User: The target is troponin from Rhabditida, possibly a single domain.

Target sequence: MEEEIEEWNLETEKTIKMEIYPEIVTNTRYGGTQSDDDIKAKKAAEEKARKKAEVRKRLEEASRAKKAKKGFLTPERKKKLRKLLMMKAAEDLKQQQMLKEQERQRVLQERIMPLPDLDNIPDEELEEIANGMAEKLLQLESEHYDINYIVRQKDFEINELTISVNDLRGKL

Starting minibinder: LRKLIIPIVRDLLGRFTATYEDFLRKTPGPKGLPRVQEFDIEMAFFIIYLARFLSYFIASEERRERRERRQ

Predicted structure:
């Protein structure tokens, strides 16, 4: 039993790090802190400018397609254009997910708290830390219950709307 | 006293992990609501903190036991 607990703890820690935060383990190895806010600001501004230019380009393309009827929009060209727009939207969604994951990992690294001196810590402070951990668990369990309720409410509302939309479509 | 901390923190870590696994299963995909995003970050943060705490505390207790044996 105690041997299984220690093995379970090591396996759980590895699974948490690999499944949830594989990049954190890699980041500690990489080590280089470029604390240059100027470099990050330039990258963010450049990325913002690229997104802004992309949106403008899409608006210009839509405007040109509306103004210039140079040759006809054949069904094949229309299908090709729709396919390209769908592929672009899927790629943008992938990029958005990657950026959110990178941001999540950066926030976790910024919130890392140093451990107390566990070699010299008095028993009273250990008890306070353990009580604080237990209190935080109760808080987060309550929050988890509330989140589940909110998600269920949203799912119910979506289902009701879906039924209503399908009823309207059936009449048409 | 100090020996009770290890099983307590292991129990807490297991309960945090179980709650987070249930959350991930029930809320797949991108978290759009800020409240859900914050919960995700807080759960992940405390799981990592507890795992590090437990690992370092076990190492500290092993050093303490070695010193006691040499006396």

All structures and effects on binding here are computed by a model, not measured.

What does p.Phe16Glu do in the binder's first helix?

Advisor: Predicted affinity falls sharply, so the start remains the working design. Phe16 rests against target Lys136, Leu137 and Leu140, whereas the glutamate candidate cannot be placed reliably. A negative charge is probably costly beside those two leucines.

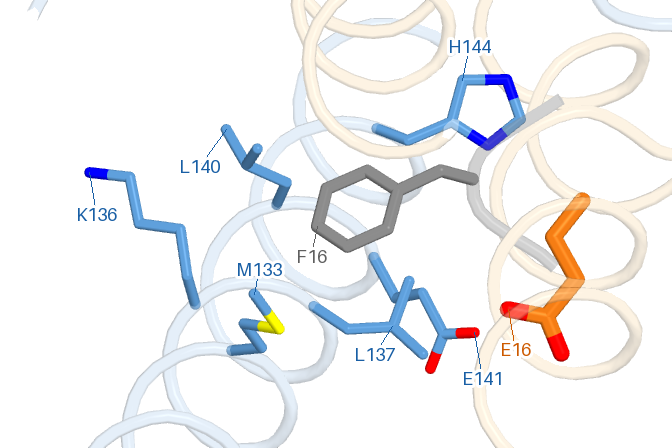
p.Phe16Glu overlaid on the earlier pose, with the old side chain gray, the new one orange and target residues, including Leu137 and Leu140, blue. The close-ups each come from a single predicted structure, whose polar contacts are dashed; the discussion ignores those that don't recur across predictions.

User: What about p.Leu54His, in the second helix?

Advisor: Predicted affinity is about the same, and Leu54 stays. Neither side chain holds a contact with the target. The pose shifts, and binder Phe46 reaches target Met133 while binder Phe53 leaves it.

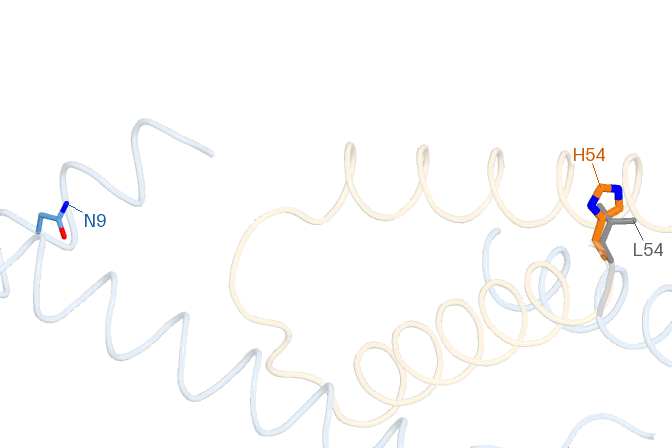
p.Leu54His, shown with target Asn9.

User: And p.Pro30Tyr, in the loop between the helices?

Advisor: Predicted affinity rises, making this candidate the working design. Proline only grazes target Gln97 and Lys100. Tyrosine lies against target Val151, Lys154 and Asp155 and hydrogen-bonds to Asp155, while binder Leu33 also meets Lys154. A ring tipped with a hydroxyl seems to suit this partly nonpolar, partly charged patch.

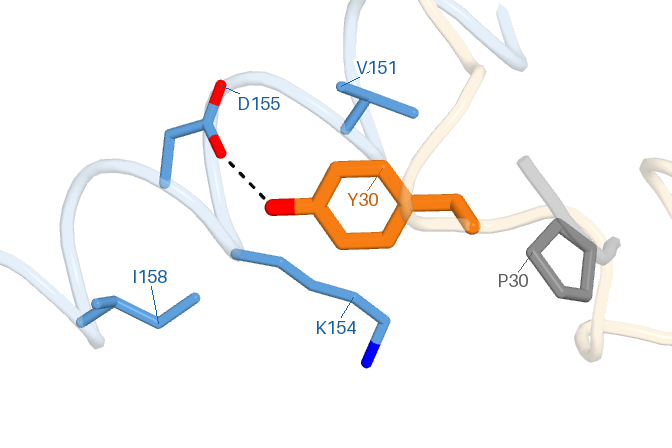
p.Pro30Tyr with target Val151, Lys154 and Asp155, the old binder overlaid on the new pose.

User: How does p.Leu33Val fare in that loop?

Advisor: It leaves predicted affinity essentially unchanged and is not kept. The shorter valine loses target Lys154, suggesting that this leucine contact adds little.

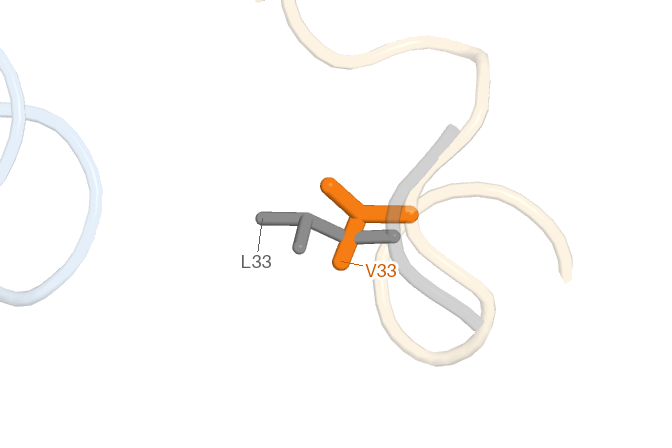
p.Leu33Val, the old binder overlaid on the new pose, with no target residue near enough to draw.

User: What follows from p.Glu38Gln, in the second helix?

Advisor: Predicted affinity holds steady, and Glu38 stays. Neutral glutamine gives up the salt bridge to target Arg111, while binder Tyr49 gains contact with target Met113. The bridge may be minor, or its loss offset.

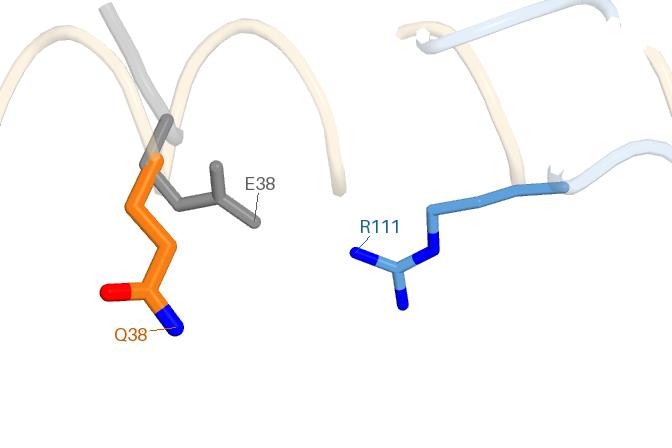
p.Glu38Gln beside target Arg111.

User: What about p.Lys26Gly/p.Arg35Met, on either side of the loop?

Advisor: There is little change in predicted affinity, so neither is retained. Position 26 only brushes the target either way. Arg35 forms salt bridges with target Glu143 and Asp146, whereas methionine lies against target Ile147 and Ile150. Nonpolar contact may make up for the lost charge pairs.

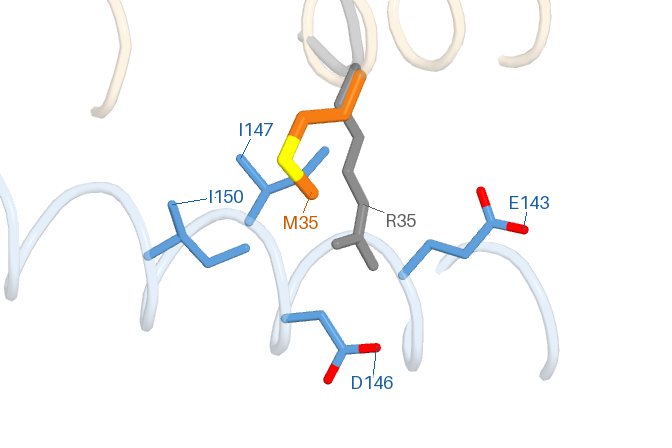
p.Arg35Met among target Glu143, Asp146, Ile147 and Ile150.

User: And p.Asp40Trp, in the second helix?

Advisor: Predicted affinity falls, and the working design keeps Asp40. Its salt bridge to target Arg104 disappears, and tryptophan finds no lasting contact in return. Binder Ile41 also loses target Val107 and Arg111, so both lost charge and added bulk may contribute.

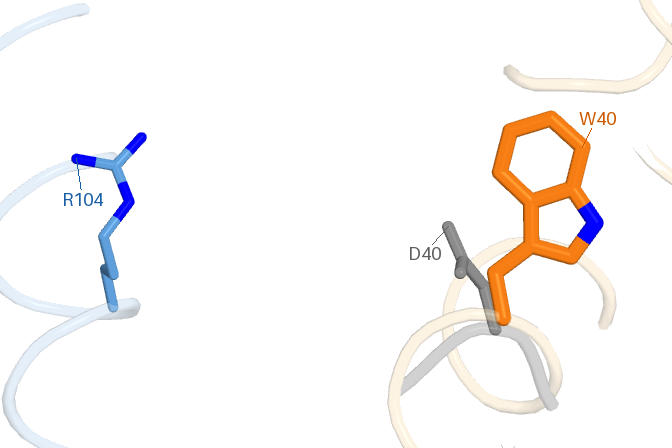
p.Asp40Trp beside target Arg104.

User: What happens next door with p.Ile41Val?

Advisor: Predicted affinity hardly moves, and Ile41 stays. Isoleucine sits against target Val107 and Arg111, while the smaller valine just skims Arg111. The pose shifts and binder Asp40 loses its bridge, which suggests that this loss alone does not explain the tryptophan result.

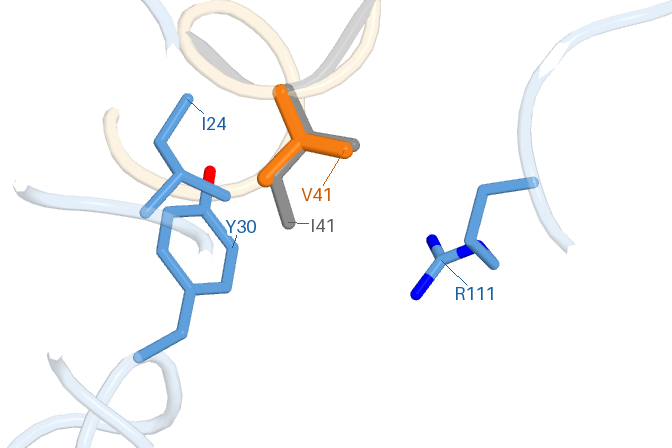
p.Ile41Val with target Ile24, Tyr30 and Arg111, the old binder overlaid on the new pose.

User: How about reversing a charge on that helix with p.Glu42Lys?

Advisor: The candidate is level in predicted affinity and is set aside. Glutamate pairs with target Lys136; lysine, in a shifted pose, pairs with target Glu143. Both touch target Leu140. Having partners of either sign nearby probably makes this position tolerant.

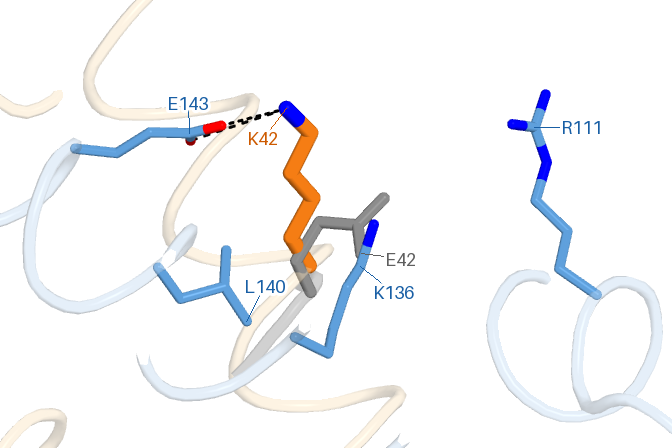
p.Glu42Lys among target Arg111, Lys136, Leu140 and Glu143.

User: What does p.Phe16Ala/p.Tyr56Ala do, with one mutation in each helix?

Advisor: Predicted affinity rises, and both enter the working design. Phe16 lies against target Leu137 and Leu140, and Tyr56 against target Leu115, while the alanines scarcely reach the target. Elsewhere, binder Leu1, Leu12 and Phe45 gain target Glu127, Leu137 and Leu108, respectively, though other contacts go.

Less bulk may let the helices settle better, but neither mutation can be credited alone. Since alanine is accepted at position 16, glutamate's likely problem is its charge rather than the missing ring.

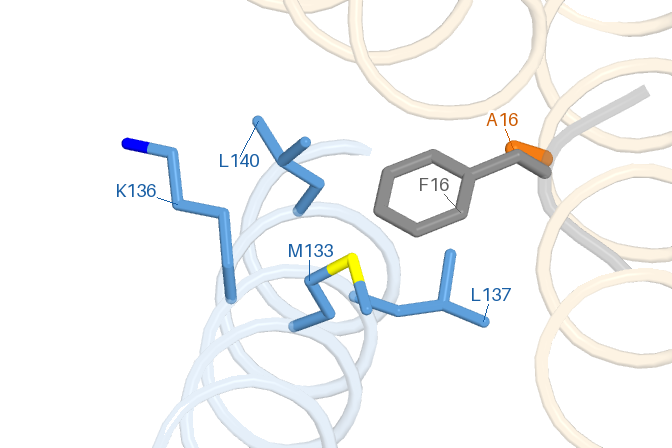
p.Phe16Ala facing target Met133, Lys136, Leu137 and Leu140.

User: And p.Glu42Gln/p.Ala44Arg, in the second helix?

Advisor: Predicted affinity stays much the same, and neither is carried forward. Gln42 replaces the salt bridge to target Lys136 with a hydrogen bond. Ala44 has no stable contact here, and arginine brings a like charge near target Arg104, with no evident net cost for the pair.

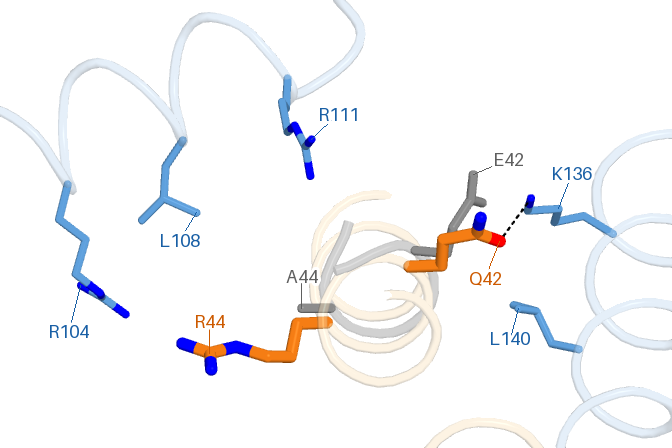
p.Glu42Gln/p.Ala44Arg with target residues including Arg104 and Lys136.

User: What about p.Ile5Pro/p.Leu12Met, in the first helix?

Advisor: No real difference in predicted affinity emerges, so the working design stands. Met12 covers the same target residues as leucine: Met133, Ala134 and Leu137. Pro5 loses isoleucine's faint contact with target Leu126 and Ala130. Binder Leu1 and Arg2 also shed contacts, perhaps because proline disturbs the helix.

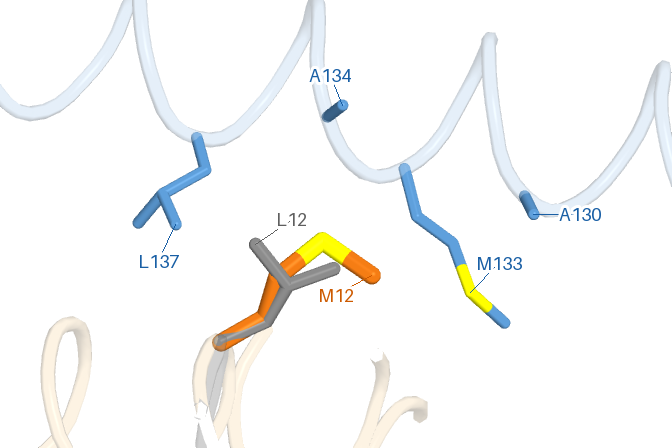
p.Leu12Met with target Met133, Ala134 and Leu137, the old binder overlaid on the new pose.

User: How does p.Phe53Gln/p.Arg63Met fare in the second helix?

Advisor: Predicted affinity falls, and both are dropped. Phe53 nestles among target Leu115, Leu118, Ile129 and Met133, while glutamine meets only Pro116 and Met133. Met63 loses arginine's salt bridge to target Asp119 and gains nothing. Poorer hydrophobic packing, the missing charge pair or both could be responsible.

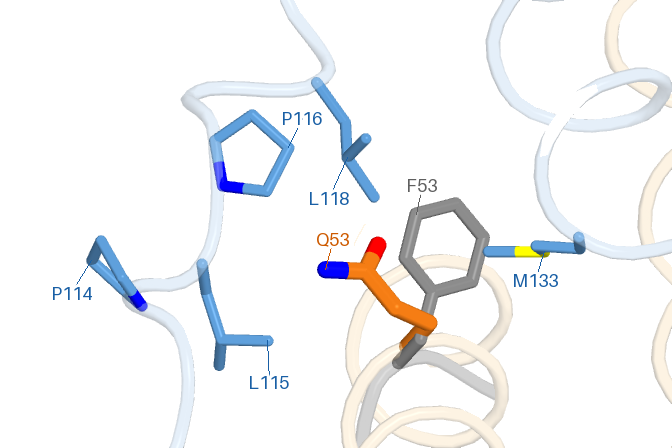
p.Phe53Gln with target Leu115, Pro116, Leu118 and Met133, the old binder overlaid on the new pose.

User: What comes of p.Arg25Lys/p.Phe45Ala?

Advisor: Predicted affinity rises, and this becomes the working design. Position 25, in the first helix, has no persistent target contact either way. In the second helix, Ala45 keeps phenylalanine's contacts with target Arg111 and Ile112 but releases Leu108. Binder Ile41 now reaches target Val107 and Leu108, and binder Ile5 regains target Leu126. Removing the ring plausibly eases the fit, although neither mutation is tested alone.

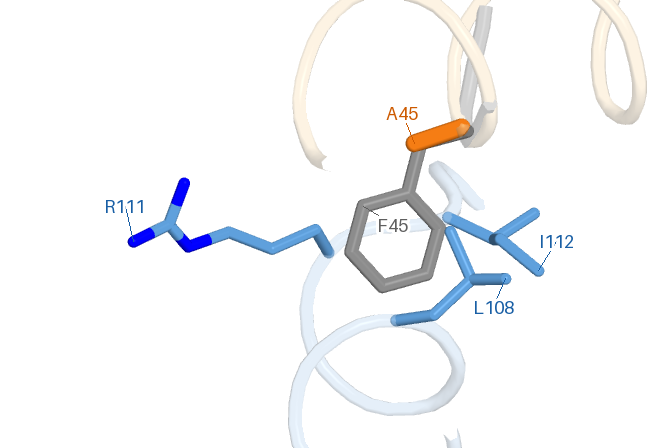
p.Phe45Ala with target Leu108, Arg111 and Ile112, the old binder overlaid on the new pose.

User: And p.Leu12Val/p.Arg52Trp, one in each helix?

Advisor: Predicted affinity is roughly unchanged, and the pair is not adopted. Val12 keeps target Met133 and Leu137 but loses Ala134. Trp52 adds target Ile112 and Pro114 to arginine's contact with Leu115. The effects may cancel, or both may be small.

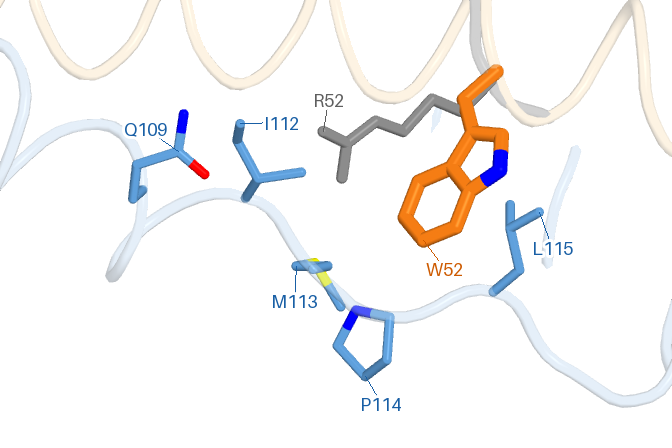
p.Arg52Trp near target Ile112, Pro114 and Leu115.

User: Which candidate ranks highest overall?

Advisor: The one carrying p.Phe16Ala/p.Arg25Lys/p.Pro30Tyr/p.Phe45Ala/p.Tyr56Ala. Its predicted affinity is far above the start's, and its interface is modelled with confidence.

Its sequence: LRKLIIPIVRDLLGRATATYEDFLKKTPGYKGLPRVQEFDIEMAAFIIYLARFLSAFIASEERRERRERRQ

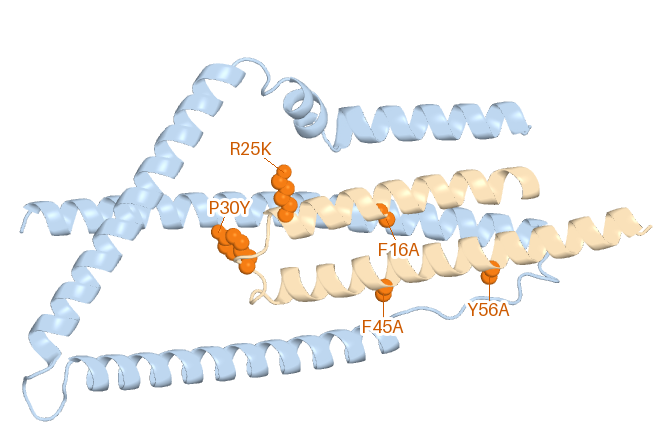
The whole final complex, with the target pale blue, the binder pale orange and side chains that differ from the start as orange spheres.

User: What does this target want from a binder?

Advisor: The predictions favor a long hydrophobic face. Binder Phe53 and Phe57 cover the patch around target Leu118, binder Leu12 and Phe46 meet target Met133 and Leu137, and binder Phe39 lies against target Leu140 and Ile147. Of these, only positions 12 and 53 are varied, so the others' roles rest on modelled contacts.

Around that face, they favor tyrosine at binder position 30 for packing and hydrogen bonding at target Asp155, a small acidic residue at 40 facing target Arg104, and possibly arginine at 63 facing target Asp119. Alanine appears to suit binder positions 16, 45 and 56, though that evidence comes from paired mutations. The charges at 35, 38 and 42 look replaceable.

The binder changes to avoid, on these predictions, are glutamate at 16, tryptophan at 40, and losing the ring at 53 together with the charge at 63.